Q: What is the target, and where is the site?

A: It is 4-hydroxy-2-oxoheptanedioate aldolase, or possibly one domain of it. The site runs along helical target surface, mixing charged side chains with nonpolar ones, and extends into an adjoining loop. All structures and binding effects here are predicted by a model, and none is an experimental result.

Q: The target sequence is: MTTFDDREKAFENMFAHDQEMQFRIQARRNRLLGEWAAAKMGLTPEETDAYAKAVVQADFEEAGDEDVIRKLVGDMTQAGVEIDEAGVRTALEEQQVIARRHFIEAQ

The starting design, a 74-residue minibinder, is: SEEEELKEAKRSLLEFLRELLKQPRKDGNEFAVKQGLKAREEVRKAKTIKEAREALSAFLKIYVFSQILKEERQ

Computed backbone of the complex, before any changes:
């Protein structure tokens, strides 16, 4: 049985841990999405690792996913891959599911 | 009271932050430590629990993303 002080501590601990987990899920999703895009662009393994990290870094700079989506559409189009925003959003949603499952199963 | 709740929330968030910063201090990650200390001051200045939480959350994003960028999983 928790006391009042223990309950207040639990609320803020839950908040902090939940936030940490949500950011880890988001970063992994971006890494997976970058790996997906790199595969479509035919990048080497070393180029793929660098690209996936660049996708994670692009998400530093803004709220929401729009900068990441625009980056992928632009980069993939420049590489000659036939892609649009809808295709990237679908891939992003799929990687979100995968990333979330990863952390839930690792609990 | 609301004032007491804020004080307790700040104490908990600051303790979480102090524990979290142990690893980057050990690793010599001066950027993460500096960002964490900045977050500490923002939590101390916060006038609402929401403000305190937002300050900690902003640091957590920076901290987590920087760790992921340094991982070699491939």
């Amino acid at each position: 049985m928790t006391t009042f002080d223990d309950r207040e501590k639990a609320f803020e601990n839950m908040f902090a841990h939940d936030q940490e987990m949500q950011f880890r899920i988001q970063a992994r999703r971006n890494r997976l999405l970058g790996e997906w895009a790199a595969a479509k662009m035919g990048l080497t393994p070393e180029e793929t690792d660098a690209y996936a990290k660049a996708v994670v870094q692009a998400d530093f700079e803004e709220a929401g996913d729009e900068d990441v989506i625009r980056k992928l559409v632009g980069d993939m189009t420049q590489a000659g891959v036939e892609i649009d925003e809808a295709g990237v959003r679908t891939a992003l949603e799929e990687q979100q599911v995968i990333a979330r499952r990863h952390f839930i199963e690792a609990q | 009271s609301e004032e007491e709740e804020l004080k307790e929330a700040k104490r908990s968030l600051l303790e979480f932050l102090r524990e979290l910063l142990k690893q980057p201090r050990k690793d010599g990650n001066e950027f993460a430590v500096k960002q964490g200390l900045k977050a500490r001051e923002e939590v101390r200045k916060a006038k609402t629990i929401k403000e305190a939480r937002e300050a900690l959350s902003a640091f957590l994003k920076i901290y987590v993303f920087s760790q992921i960028l340094k991982e070699e999983r491939q």

How does the binder's I68D fare?

A: It ranks worse than the start. I68, in binder helix 3, packs against target A27. Aspartate keeps that contact and adds a salt bridge and a backbone hydrogen bond with target R31. These may not repay the cost of stripping water from a charged group.

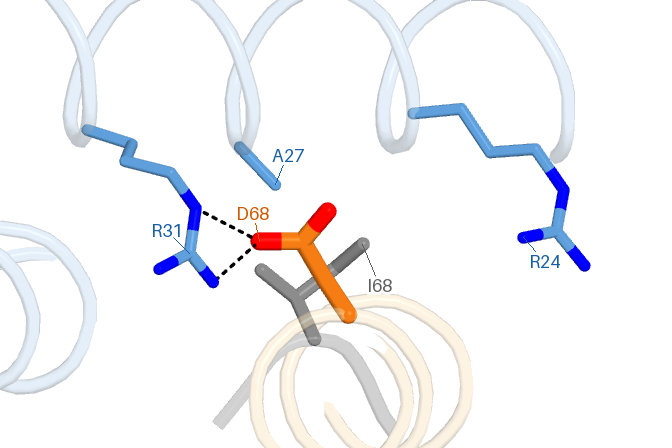
I68D near target R24, A27 and R31, with the old side chain gray, the new one orange and target residues blue. Here and below, any dashes link polar atoms that lie close in one sampled model; a bond that most other predictions lack is treated as absent in the text.

Q: What about E8A+Q67E?

A: The ranking hardly moves. In helix 1, alanine removes a charge that sits near the similarly negative target D5, and it touches target E8. In helix 3, Q67E gives up a hydrogen bond to target R24. The effects could be small or could cancel.

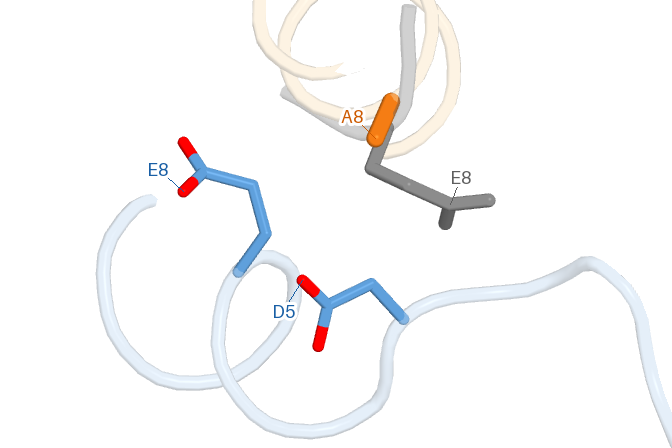
E8A with target D5 and E8.

Q: And K61W+V64I?

A: This design is far less likely to bind, by the model. Both original helix 3 residues lie against target F23, while K61 also hydrogen-bonds to the backbone of target D59 and V64 touches target R24. The variant has no reliable placement. Crowding is plausible, but neither change can be singled out.

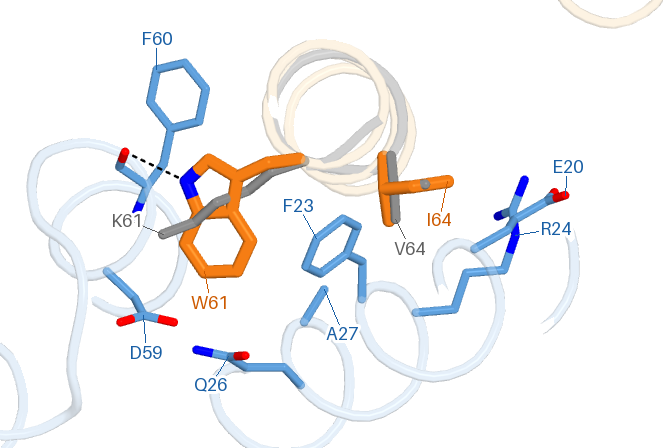
K61W+V64I with target F23, R24 and D59.

Q: What does E15W do?

A: It ranks worse. E15, in helix 1, only grazes target K9, whereas tryptophan rests against it. Elsewhere, binder K61 gains a salt bridge to target D59 and binder Q67 loses its bond to target R24. The contacts give no clear explanation.

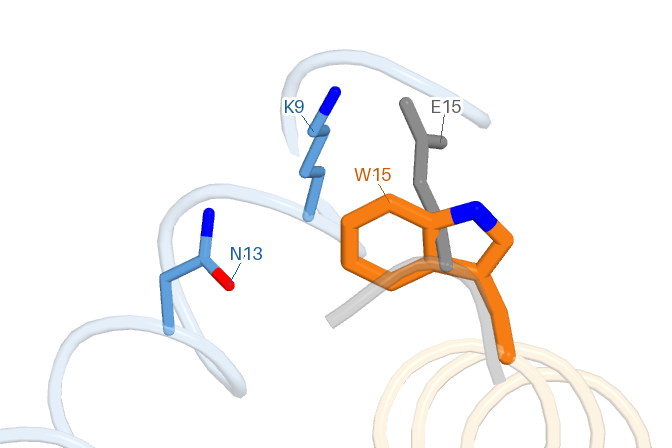
E15W with target K9 and N13.

Q: And E15K, at the same position?

A: Binding is again less likely, by the model. Lysine makes no lasting target contact. Both replacements remove a negative charge near the positive target K9, which suggests that the glutamate offers a useful attraction even with little direct contact.

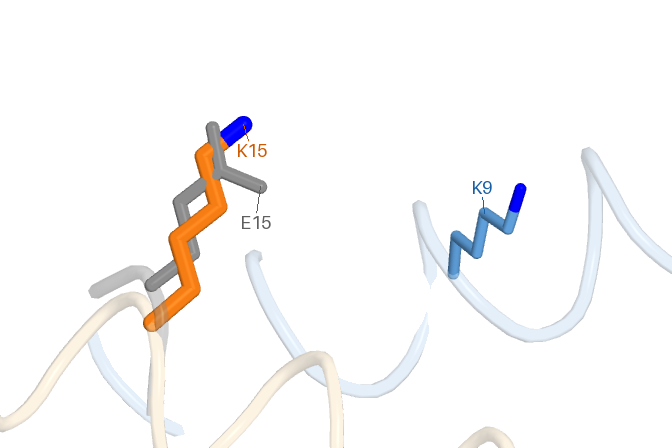
E15K with target K9.

Q: How does E8N compare?

A: It is about level with the start, which remains the running best. Asparagine replaces the like-charge pairing at target D5 with hydrogen bonds to target D5 and E8. Tidier chemistry at this position apparently counts for little.

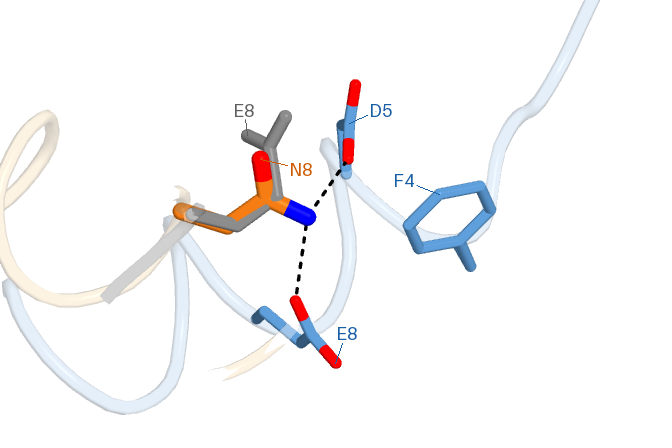
E8N with target F4, D5 and E8.

Q: What happens with V64P+Q74E?

A: The design ranks far worse. V64 sits against target F23 and R24, while Q74, at the binder's tail, has no regular partner. The model cannot place the variant with confidence. Proline lacks the backbone NH that a helix needs, so distortion of helix 3 is a likely cause, though it is not isolated.

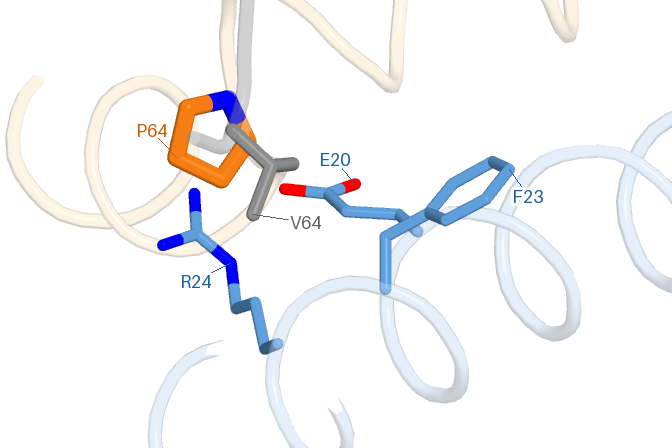
V64P, laid onto the earlier design's pose, with target E20, F23 and R24.

Q: And K61D+E71P?

A: By the model, binding becomes much less likely. K61 reaches target F23 and D59, and E71 just brushes target R31 and K53. With no dependable pose, any reason is an inference: aspartate could repel target D59, and proline could disturb the end of helix 3.

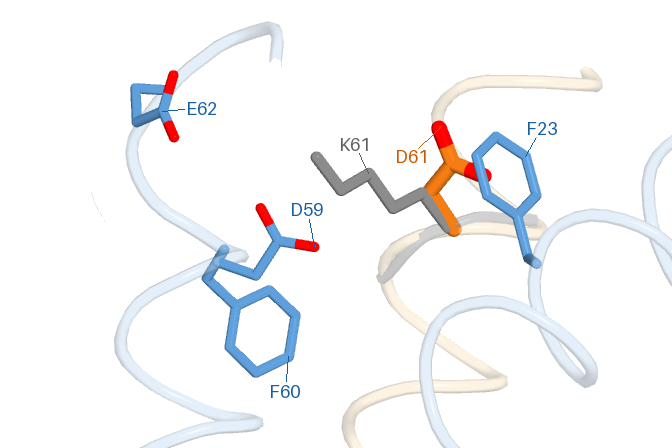
K61D, laid onto the earlier design's pose, with target F23, D59 and E62.

Q: What comes of A9S+F65Y?

A: This pair ranks better and becomes the running best. In helix 1, serine keeps alanine's packing against target E12 and adds a hydrogen bond to it. In helix 3, tyrosine retains the contacts with target A27, V56, D59 and F60, loses those with target F23 and Q26, and hydrogen-bonds to target N30 and D59. Each change adds a hydroxyl beside polar partners, which may explain the gain, but their shares are unknown.

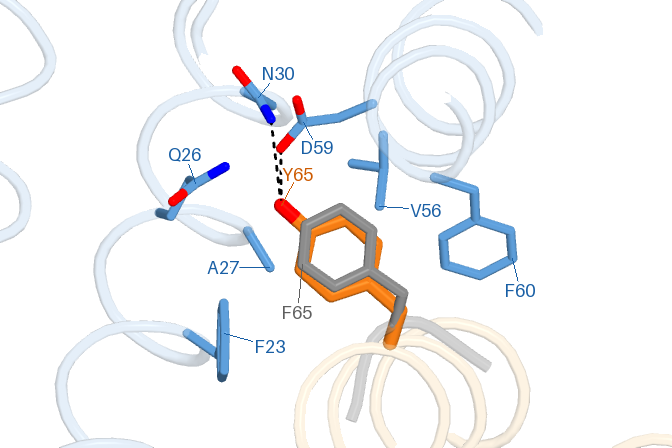
F65Y with target A27, N30, V56, D59 and F60.

Q: With those carried forward, what about L69F?

A: There is little difference in rank, so leucine stays. Either side chain lies against target V56 from helix 3. The larger ring finds no extra partner, and binder Y65 loses its bond to target N30.

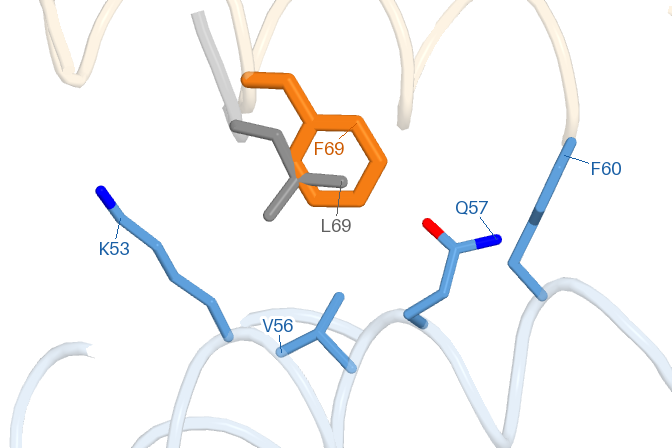
L69F with target K53, V56, Q57 and F60.

Q: How about F16L+L69P?

A: It ranks worse than the running best. Leucine at 16, in helix 1, keeps the contact with target A16 and adds target N13. Proline at 69 lets go of target V56, while binder Y65 loses its bond to target N30 and binder E72 leaves target K53. That pattern suggests a loosened end of helix 3, although F16L may contribute.

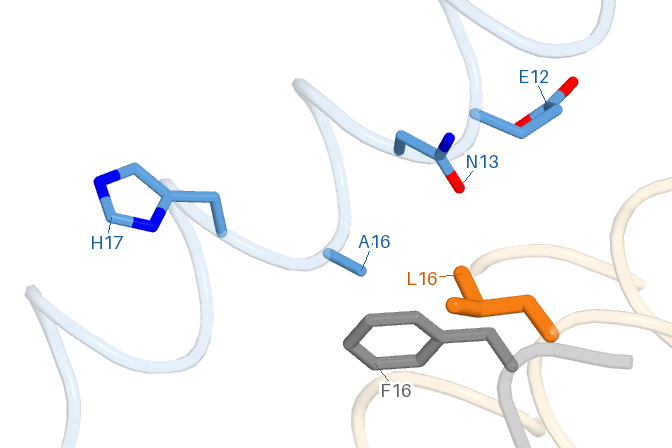
F16L with target N13, A16 and H17.

Q: And S12A+R53Y?

A: The model makes this design far less likely to bind. Alanine in helix 1 scarcely reaches target E12, which serine packs against. Tyrosine in helix 3 keeps contact with target E12 and F15 and adds target F11, but it cannot form arginine's salt bridge to target E12. Binder S9 also loses its packing there. A poorer hold on that glutamate is a plausible cause.

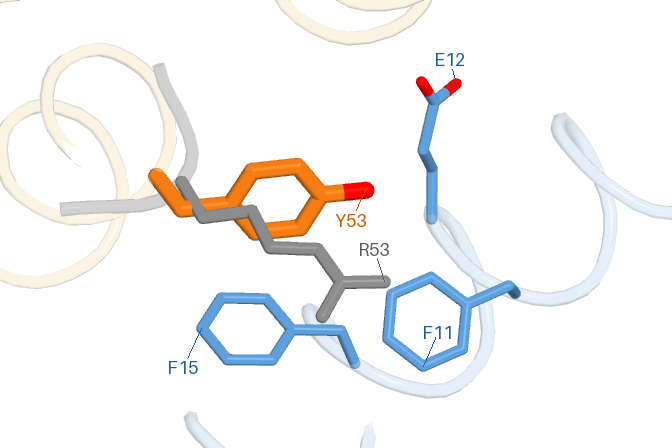
R53Y with target F11, E12 and F15.

Q: What is the result of L60P+L69R?

A: It ranks much worse. The two helix 3 leucines cover nonpolar target residues, L60 at A16 and F23, and L69 at V56. The variant's position is too uncertain to read contacts from. A mid-helix proline and a charge beside valine could each do harm.

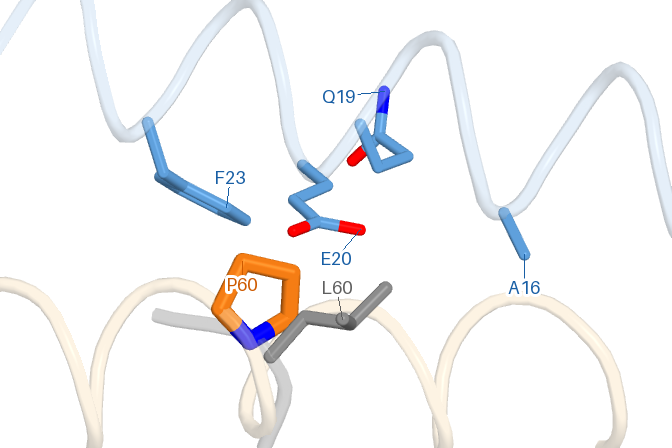
L60P, laid onto the earlier design's pose, with target A16, Q19, E20 and F23.

Q: And L60I alone?

A: It is more likely to bind, by the model, and takes over as the running best. Isoleucine keeps target A16 and F23 and also packs against target Q19 and E20. It is the same size as leucine but branches nearer the backbone, so the gain probably comes from shape.

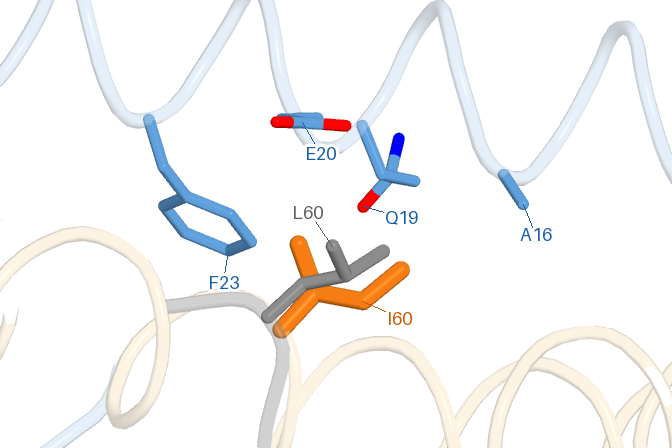
L60I with target A16, Q19, E20 and F23.

Q: Building on that, how does S12A+F16Y do?

A: It ranks better, giving a new running best. Alanine now lies against target K9 as well as E12. Tyrosine keeps phenylalanine's contacts with target A16 and H17, adds target N13 and E20, and hydrogen-bonds to target H17 and E20. A ring with a polar tip seems suited to this mixed surface, though neither change appears alone. S12A's presence here also points toward R53Y as the trouble in the earlier pair.

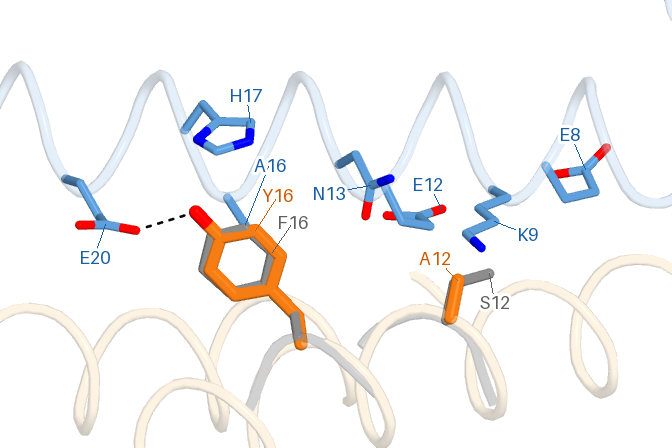
S12A+F16Y with target K9, E12, N13, A16, H17 and E20.

Q: What about E5R?

A: Its rank is essentially unchanged, and it is not kept. E5, early in helix 1, touches target F4 and sits near the like charge of target E8. Arginine forms a salt bridge with target E8 but loses the packing, perhaps an even trade.

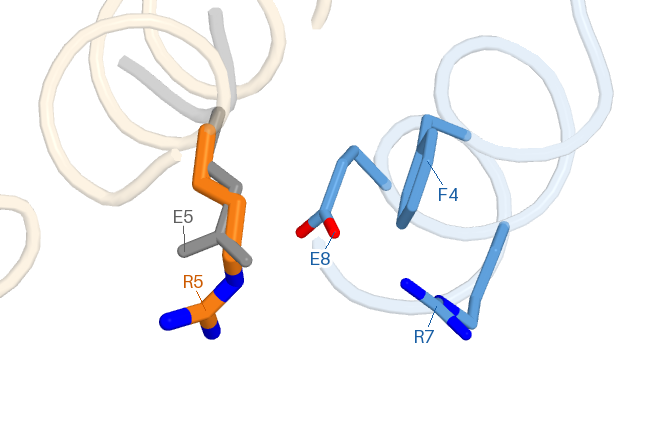
E5R with target F4, R7 and E8.

Q: Which design is best overall?

A: The one carrying A9S+S12A+F16Y+L60I+F65Y. It ranks far better than the start, and its predicted interface is confident. Its sequence is: SEEEELKESKRALLEYLRELLKQPRKDGNEFAVKQGLKAREEVRKAKTIKEAREALSAFIKIYVYSQILKEERQ

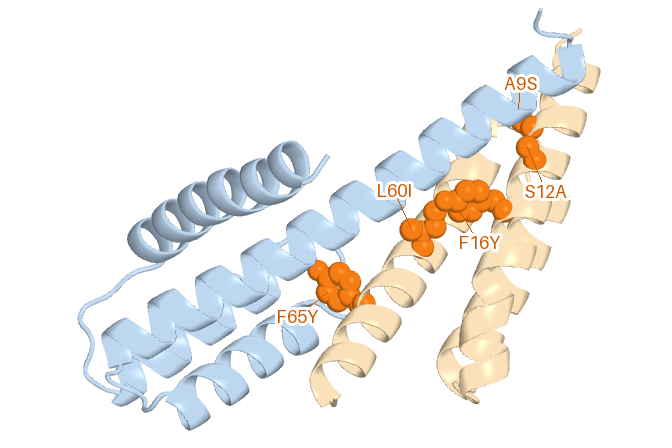
The whole final complex, with the target pale blue, the binder pale orange and side chains that differ from the start as orange spheres.

Q: So what does this target want from a binder?

A: The predictions favor an unbroken helix 3 with nonpolar side chains against target F23 and V56: isoleucine at 60, valine at 64, and leucine or phenylalanine at 69. They favor tyrosines at binder 16 and 65, whose rings pack while their hydroxyls can reach target H17 and E20, and target N30 and D59, respectively. Small residues at binder 9 and 12 fit beside target E12. The evidence for both tyrosines and both small residues comes from paired changes.

The favored designs also keep three charge pairs: binder R53 with target E12, binder K61 with target D59, and binder E15 with target K9. Binder positions 5 and 8 tolerate the changes tried without gain. The predictions argue against proline in helix 3, aspartate at 68, added bulk at 61 and 64 together, and giving up those charge pairs. A new salt bridge or hydrogen bond does not by itself guarantee a better rank.